A lysine on a helix of the RRM domain of Arabidopsis thaliana splicing factor SR34A lay surrounded by aromatic and acidic side chains from an antibody Fv, the starting binder. All structures and outcomes here were computed, and none was confirmed by experiment.

Target: FRVIVRGLPSSASWQDLKDHMRKAGDVCFAEVTRDSDGTYGVVDYTNYDDMKYAIRKLDDTEFRNPWARGFIRVKKYES

Starting binder: VH: QVQLVQSGAEVKKPGASVKVSCKAFGYTFTDYWMHWVRQAPGQGLEWVGWIYPGEDFANYAQKFQGRVTMTRDTSISTAYMELSRLRSDDTAVYYCARGMPGSDALAIWGQGTMVTVSS VL: DIQMTQSPSSVSASVGDRVTIACRASESIDDYLNWYQQRPGKAPQLLIYASSNLQSGVPSRFSGSGSGTDFTLTINSLQPEDFATYYCQQEYGSRDTFGGGTKLEIK

Computed backbone of the complex, before any changes:
Amino acid sequence: FRVIVRGLPSSASWQDLKDHMRKAGDVCFAEVTRDSDGTYGVVDYTNYDDMKYAIRKLDDTEFRNPWARGFIRVKKYES
Amino acid sequence: QVQLVQSGAEVKKPGASVKVSCKAFGYTFTDYWMHWVRQAPGQGLEWVGWIYPGEDFANYAQKFQGRVTMTRDTSISTAYMELSRLRSDDTAVYYCARGMPGSDALAIWGQGTMVTVSS
Amino acid sequence: DIQMTQSPSSVSASVGDRVTIACRASESIDDYLNWYQQRPGKAPQLLIYASSNLQSGVPSRFSGSGSGTDFTLTINSLQPEDFATYYCQQEYGSRDTFGGGTKLEIK
């Protein structure tokens, strides 16, 4: 049950992302990638209800780490 | 047994601030979202906001933006709601309530704290 | 924020009656709707979550239905302890909202 998280600060680590997204449920995988459009992440939840909660509640919310902050978008992952 | 115990009644004058506390028992305080809901005398329920107690992360109803602050002290499993620039129409019972995992369905409620704002 | 409209604002009924309470959302909220009962002088109690799921310990005479914008709470065979005010709550958005409430008076 995978979401994509866009708008991450370039300083975001996979640990920062995992800690933030655990607010919505049980996270079993998190990875941060940097590409030409910026920094994004992929997060796996252990169940569908946690994934849906993340998409509803964490979309358009502030993501912070000690170095930076920004507003993120959380969507269902589309391969 | 899971329960939420709130601080006692408060009487305030217009323009003051109030801080209501909510102490959690019987569960891992940092794992569940805490909501605040108020009810003016003879009126309905009004959602004020939520906080995730595992960190300083909160969201508020639009009408309370700029006047409400939700915080917590994890060492004593206690959530707080502070409302500033009080008006007479802030007179209400203020409840804390805990959601279920993955849901804002409020299964556990505190007993309520009466806040009276009068000149 | 998503607005929730409850109707009726009050209803008077007899023990044994069937009562239906409506809640309408200003936009589609799928099934992200919860129902609460509040007895006089008490904190609210969760009755139904996700439109139709009974909370543990809630009598089977309570039922919920609906999705999208229109939702109903039904009480079959009304009992004296069902005298209370009932509220719907949406949790579809990042900010929750409650309906205005329906006061059920037992005649």

Numbering is sequential along each chain. Binder residues are marked heavy or light, and unmarked ones belong to the target.

That lysine, Lys23, lay against heavy Trp33, heavy Tyr52 and heavy Phe57 and formed a salt bridge with heavy Glu55. Elsewhere on this largely basic surface, Arg56 paired with light Glu91, and Lys57 with heavy Asp104 and light Asp96. Each candidate was built on, and compared with, the baseline: the best design up to that point.

Heavy Gly102→Tyr with light Ser94→Ile left the predicted stability of the complex about unchanged. The new ring rested on Lys23, Ala24, Gly25 and Tyr53, while the isoleucine, like the serine, only grazed the target. The extra packing brought no net benefit.

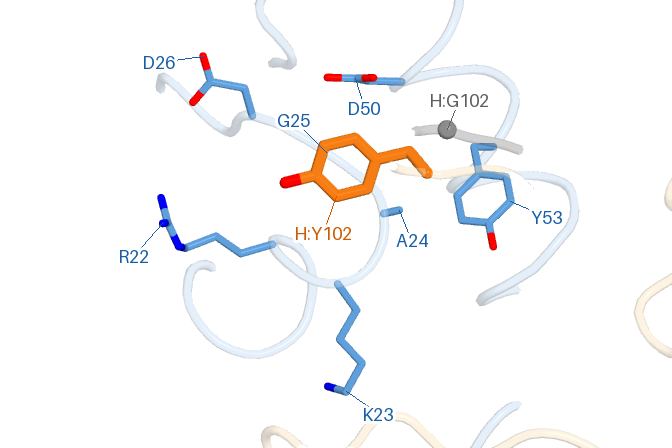
Heavy Gly102→Tyr near Lys23, Ala24, Gly25 and Tyr53, with the old residue gray, the new orange and the target blue. Throughout, dashed lines are the polar contacts of just the one model drawn; the text counts only contacts that most of the models share.

For light Tyr32→Leu with light Tyr92→Trp, binding was expected to match the baseline's. Leucine took over the packing against Arg56, and tryptophan made fuller contact with the same arginine, which apparently accepted various nonpolar neighbours.

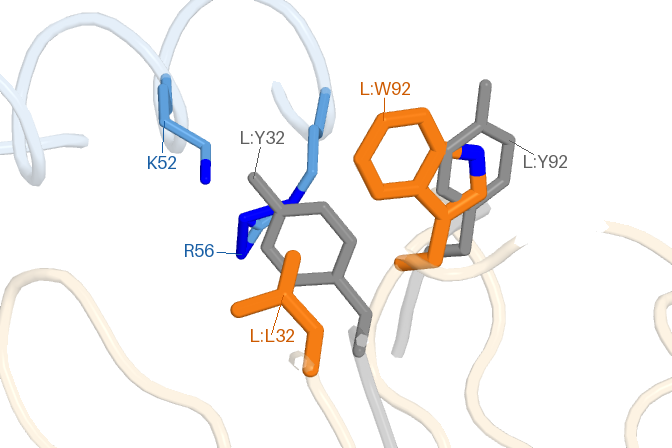
Light Tyr32→Leu and light Tyr92→Trp near Lys52 and Arg56.

The binder bearing heavy Glu55→Asp and heavy Ser103→Asp was modelled to engage about as tightly as the baseline. Heavy Asp55 kept the salt bridge to Lys23 without the longer glutamate's packing, and heavy 103 still only brushed Tyr53. Light Ser94 gained contact with Lys57.

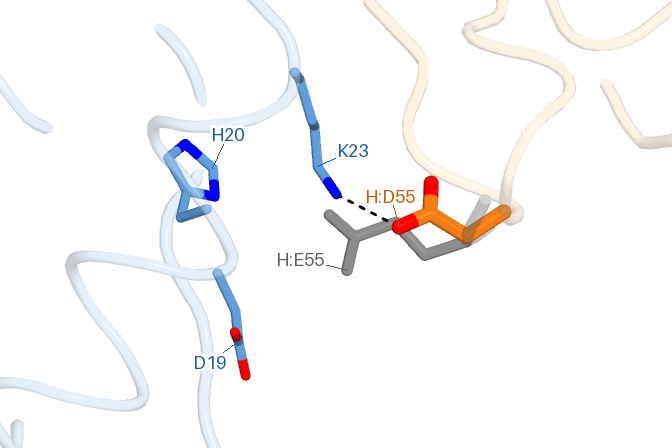
Heavy Glu55→Asp near Asp19, His20 and Lys23.

Heavy Gly102→Lys gave a predicted gain in affinity and became the baseline. Where glycine had skimmed Tyr53 and Arg56, lysine lay along Tyr53, hydrogen-bonded to the Ala24 backbone and formed a salt bridge with Asp50. Its hydrocarbon stem and charged tip plausibly suited a ring beside an acid. Further away, heavy Trp50 reached Thr61, light Ser94 bonded to the Asp59 backbone and light Arg95 paired with Asp60, although heavy Trp33 and heavy Asp104 lost hydrogen bonds.

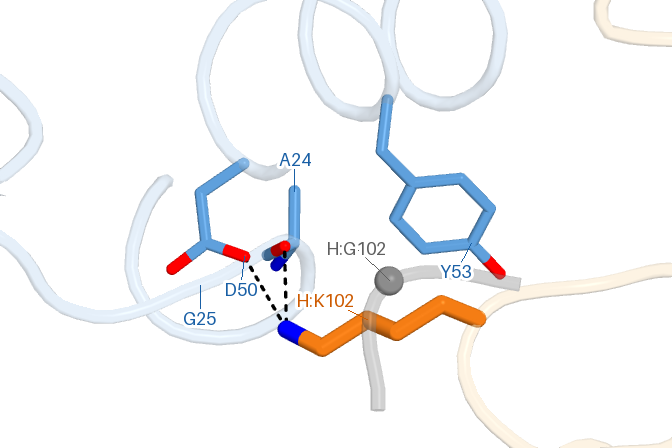
Heavy Gly102→Lys near Ala24, Gly25, Asp50 and Tyr53.

With heavy Asp31→Ser, heavy Gly99→Ala and heavy Ala107→Asp, the computed complex was about as tight as the baseline. None of these positions touched the target consistently, before or after.

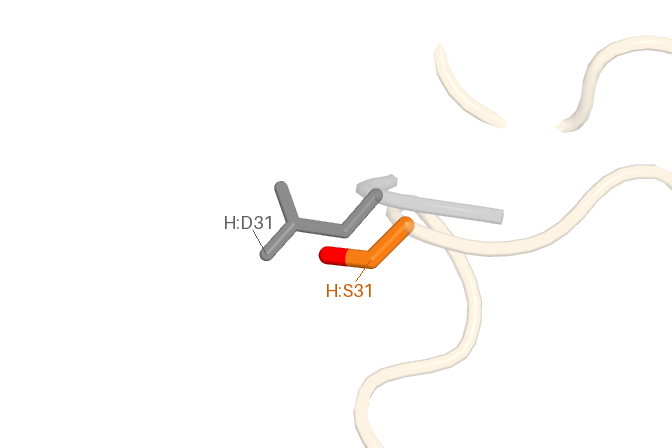
Heavy Asp31→Ser, with no target residue close enough to draw.

Heavy Asp31→Ser with heavy Glu55→Asp stabilized the modelled complex, and both were carried forward. Heavy 31 still made no lasting contact, while heavy Asp55 retained the Lys23 salt bridge and shed the packing. These contacts did not explain the gain, and each replacement had already appeared in a neutral combination.

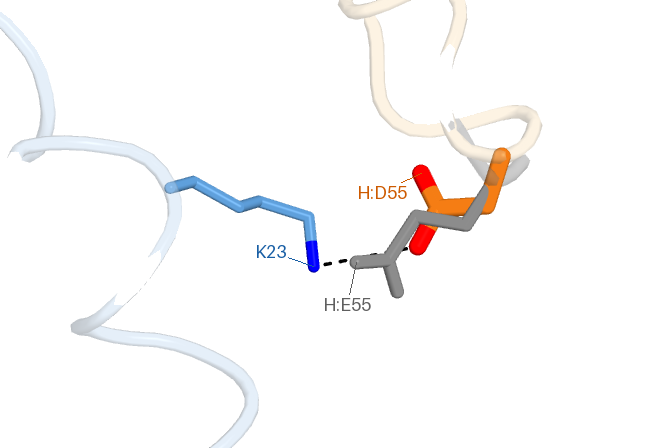
Heavy Glu55→Asp beside Lys23.

For heavy Trp50→Asp, binding was expected to be weaker than the baseline's. Packing against Lys57 and Thr61 gave way to a salt bridge with Lys57, and heavy Phe57 lost Leu58. The broad ring was probably worth more than the charge pair, even with the hydrogen bonds of heavy Trp33 and heavy Asp104 restored.

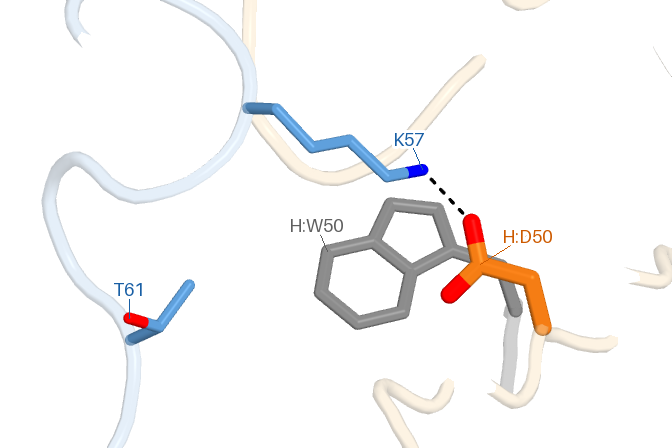
Heavy Trp50→Asp near Lys57 and Thr61.

The candidate bearing heavy Phe57→Tyr and light Glu91→Gln was predicted to engage far less tightly, and could not be placed reliably. The phenylalanine had lain against His20, Lys23, Leu58 and Thr61, and the glutamate had paired with Arg56. The added hydroxyl, the lost charge or both could have been responsible.

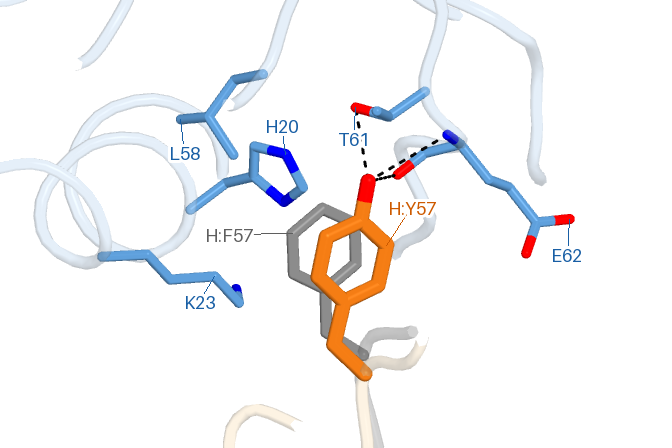
Heavy Phe57→Tyr with His20, Lys23, Leu58, Thr61 and Glu62.

Heavy Tyr52→Ile, light Ser51→Ala and light Gly93→Thr together raised predicted affinity and entered the baseline. Isoleucine preserved the packing against Lys23, and light 51 stayed out of regular contact. Light Thr93 made a backbone hydrogen bond to Lys57, where the baseline's glycine had only grazed Arg56. Light Tyr92 settled against Arg56, light Asp96 paired with Lys57 and heavy Trp33 traded Lys23 for Tyr53, while heavy Trp50 and heavy Phe57 lost some packing. No single replacement could be credited.

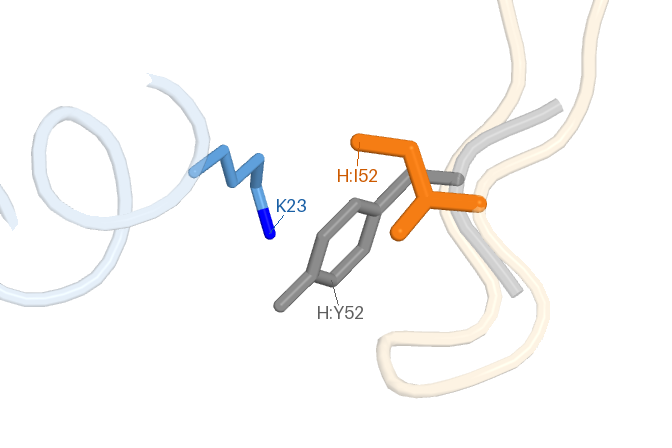
Heavy Tyr52→Ile beside Lys23.

With heavy Phe57→Ala and heavy Asn59→Gly, the computed complex was far weaker than the baseline and its geometry uncertain. The ring had covered His20, Lys23, Thr61 and Glu62, whereas the asparagine had scarcely reached Asp60 and Thr61. Removing the ring was the likelier cause, though it was not isolated.

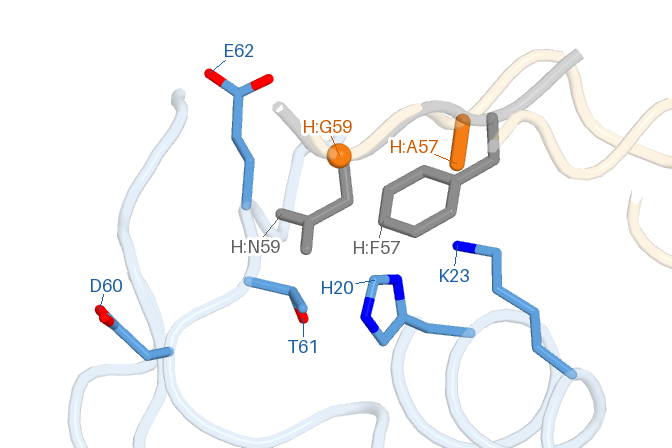
Heavy Phe57→Ala and heavy Asn59→Gly with His20, Lys23, Asp60, Thr61 and Glu62.

Heavy Ile52→Tyr, light Thr93→Gly and light Ser94→Ala greatly destabilized the modelled complex. Tyrosine still met Lys23, but light 93 lost its bond to Lys57. Light Ser94 had packed against Lys57 and bonded to the Arg56 and Asp59 backbones; alanine made only glancing contacts. Light Arg95 also lost its hydrogen bond to Asp60, suggesting that light CDR3 had loosened as a unit.

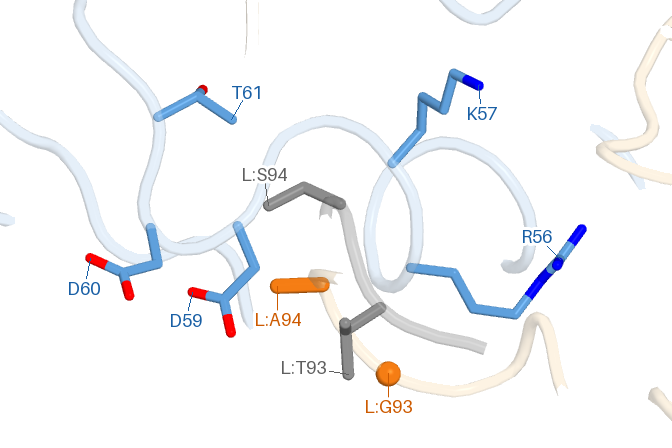
Light Ser94→Ala and light Thr93→Gly near Arg56, Lys57, Asp59 and Asp60.

For heavy Phe57→Trp with light Tyr92→Gly, expected binding fell below the baseline's. Tryptophan covered much the same patch and bonded to the Glu62 backbone, while glycine surrendered the packing against Arg56. That loss, or a poorer fit of the larger ring, may have outweighed a restored salt bridge between light Glu91 and Arg56.

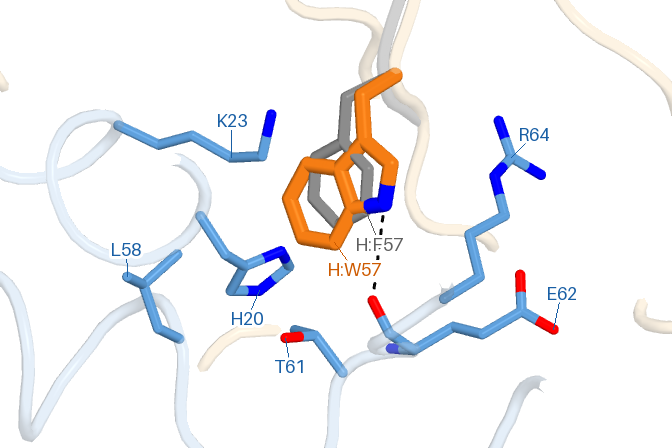
Heavy Phe57→Trp near His20, Lys23, Leu58, Thr61 and Glu62.

The binder bearing light Glu91→Tyr and light Arg95→Tyr was modelled to engage far less tightly, with no dependable placement. The glutamate had made a backbone hydrogen bond to Arg56, and the arginine had held Asp60 by both charge and hydrogen bonding. Bulky neutral rings may have crowded the loop as well as removing its charge pairing.

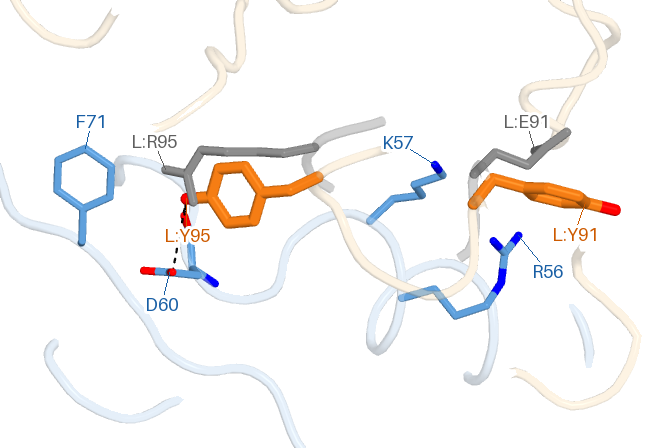
Light Arg95→Tyr and light Glu91→Tyr with Arg56, Lys57, Asp60 and Phe71.

Heavy Asn59→Ser with heavy Lys102→Arg brought a predicted loss in affinity. Arginine reproduced the lysine's contacts with Ala24, Asp50 and Tyr53, and heavy 59 remained marginal. Light Arg95 lost its bond to the Asp60 backbone, but contacts at the replaced positions offered no clear explanation.

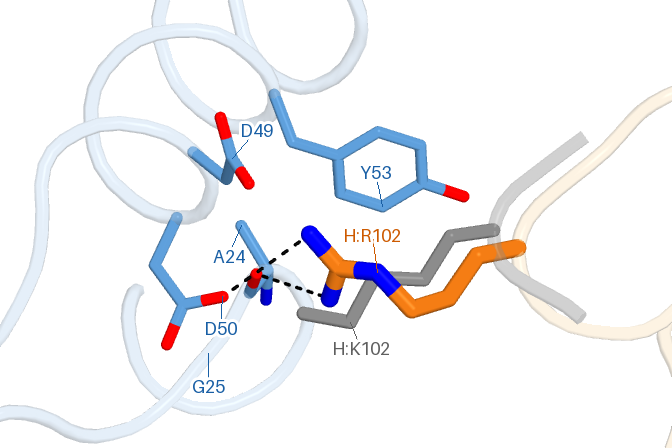
Heavy Lys102→Arg near Ala24, Asp50 and Tyr53.

With heavy Asn59→Ser, light Tyr32→Trp and light Arg95→Tyr, the computed complex was far weaker than the baseline. Heavy 59 lost its faint contact, and light Trp32 still met Arg56, which gained a salt bridge to light Glu91 but lost light Tyr92. Light Tyr95 lay against Asp60 and bonded to its backbone, yet could not pair with its charge. Both candidates with this tyrosine fared badly, implicating the lost salt bridge without proving it responsible.

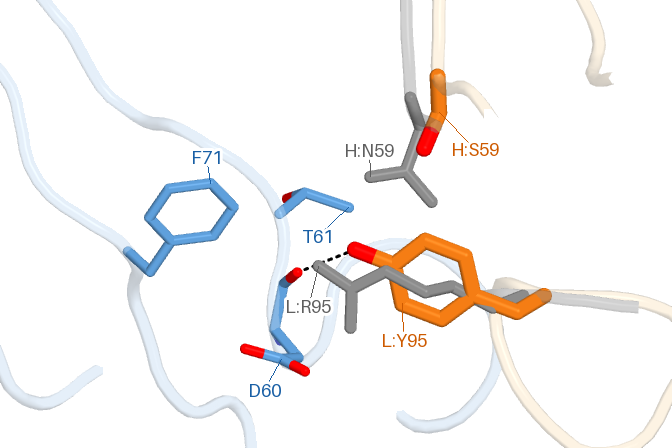
Light Arg95→Tyr and heavy Asn59→Ser near Asp60, Thr61 and Phe71.

Heavy Asp55→Glu, light Tyr32→Trp and light Ser94→Asp severely destabilized the predicted complex, leaving its arrangement unresolved. The first two positions had met Lys23 and Arg56, respectively, and glutamate had served at heavy 55 earlier. An acid replacing the hydrogen-bonded serine might have been repelled by Asp59 and Asp60, although the tryptophan could also have contributed.

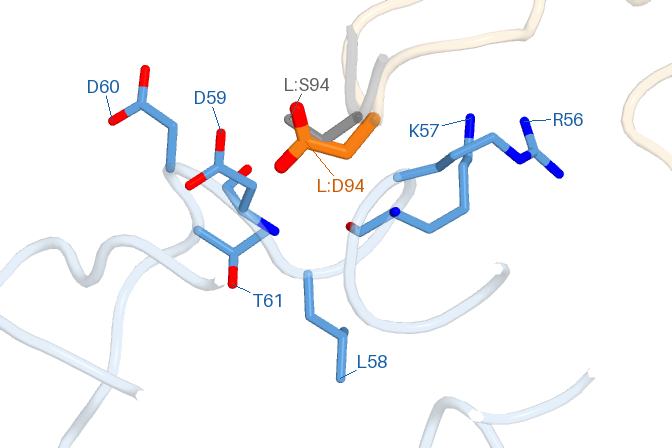
Light Ser94→Asp, laid onto the earlier design's pose, near Arg56, Lys57, Asp59 and Asp60.

For heavy Ile52→Tyr, heavy Lys102→Gly and light Thr93→Gly, binding was expected to be far weaker than the baseline's. Packing against Lys23 survived, but heavy 102 lost its hold on Ala24, Asp50 and Tyr53, and light 93 its bond to Lys57. Light Ser94, though unchanged, lost its Arg56 bond and Lys57 packing, suggesting that it relied on the neighbouring threonine for position.

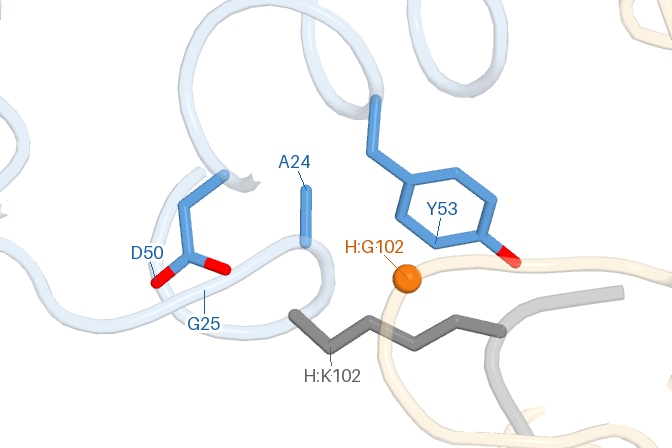
Heavy Lys102→Gly near Ala24, Gly25, Asp50 and Tyr53.

The best design overall combined heavy Asp31→Ser, heavy Tyr52→Ile, heavy Glu55→Asp and heavy Gly102→Lys with light Ser51→Ala and light Gly93→Thr. It was predicted to bind far better than the start, through a confidently modelled interface.

Final binder: VH: QVQLVQSGAEVKKPGASVKVSCKAFGYTFTSYWMHWVRQAPGQGLEWVGWIIPGDDFANYAQKFQGRVTMTRDTSISTAYMELSRLRSDDTAVYYCARGMPKSDALAIWGQGTMVTVSS VL: DIQMTQSPSSVSASVGDRVTIACRASESIDDYLNWYQQRPGKAPQLLIYAASNLQSGVPSRFSGSGSGTDFTLTINSLQPEDFATYYCQQEYTSRDTFGGGTKLEIK

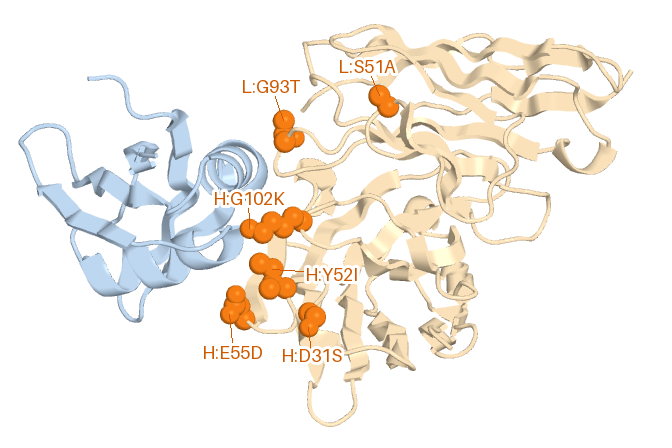
The final complex, with the target pale blue, the binder pale orange and side chains that differ from the start as orange spheres.

The predictions favored a binder that answered this target's acids as well as its bases. The clearest case was lysine at heavy 102, lying against Tyr53 and reaching Asp50, with arginine at light 95 facing Asp60. Aspartates at heavy 55, heavy 104 and light 96 met Lys23 and Lys57. Packing came from phenylalanine at heavy 57, tryptophan at heavy 33, isoleucine at heavy 52, and sizeable aromatic or aliphatic side chains at light 32 and light 92 beside Arg56. Light Glu91, light Thr93 and light Ser94 supplied backbone-level hydrogen bonding along the stretch from Arg56 to Asp59.

The predictions disfavored trading heavy Trp50 for an acid. On the less certain evidence of combined replacements, they also argued against altering heavy Phe57 or light Glu91, stripping light 92 or light 93 to glycine, and placing alanine or aspartate at light 94, tyrosine at light 95 or even arginine at heavy 102.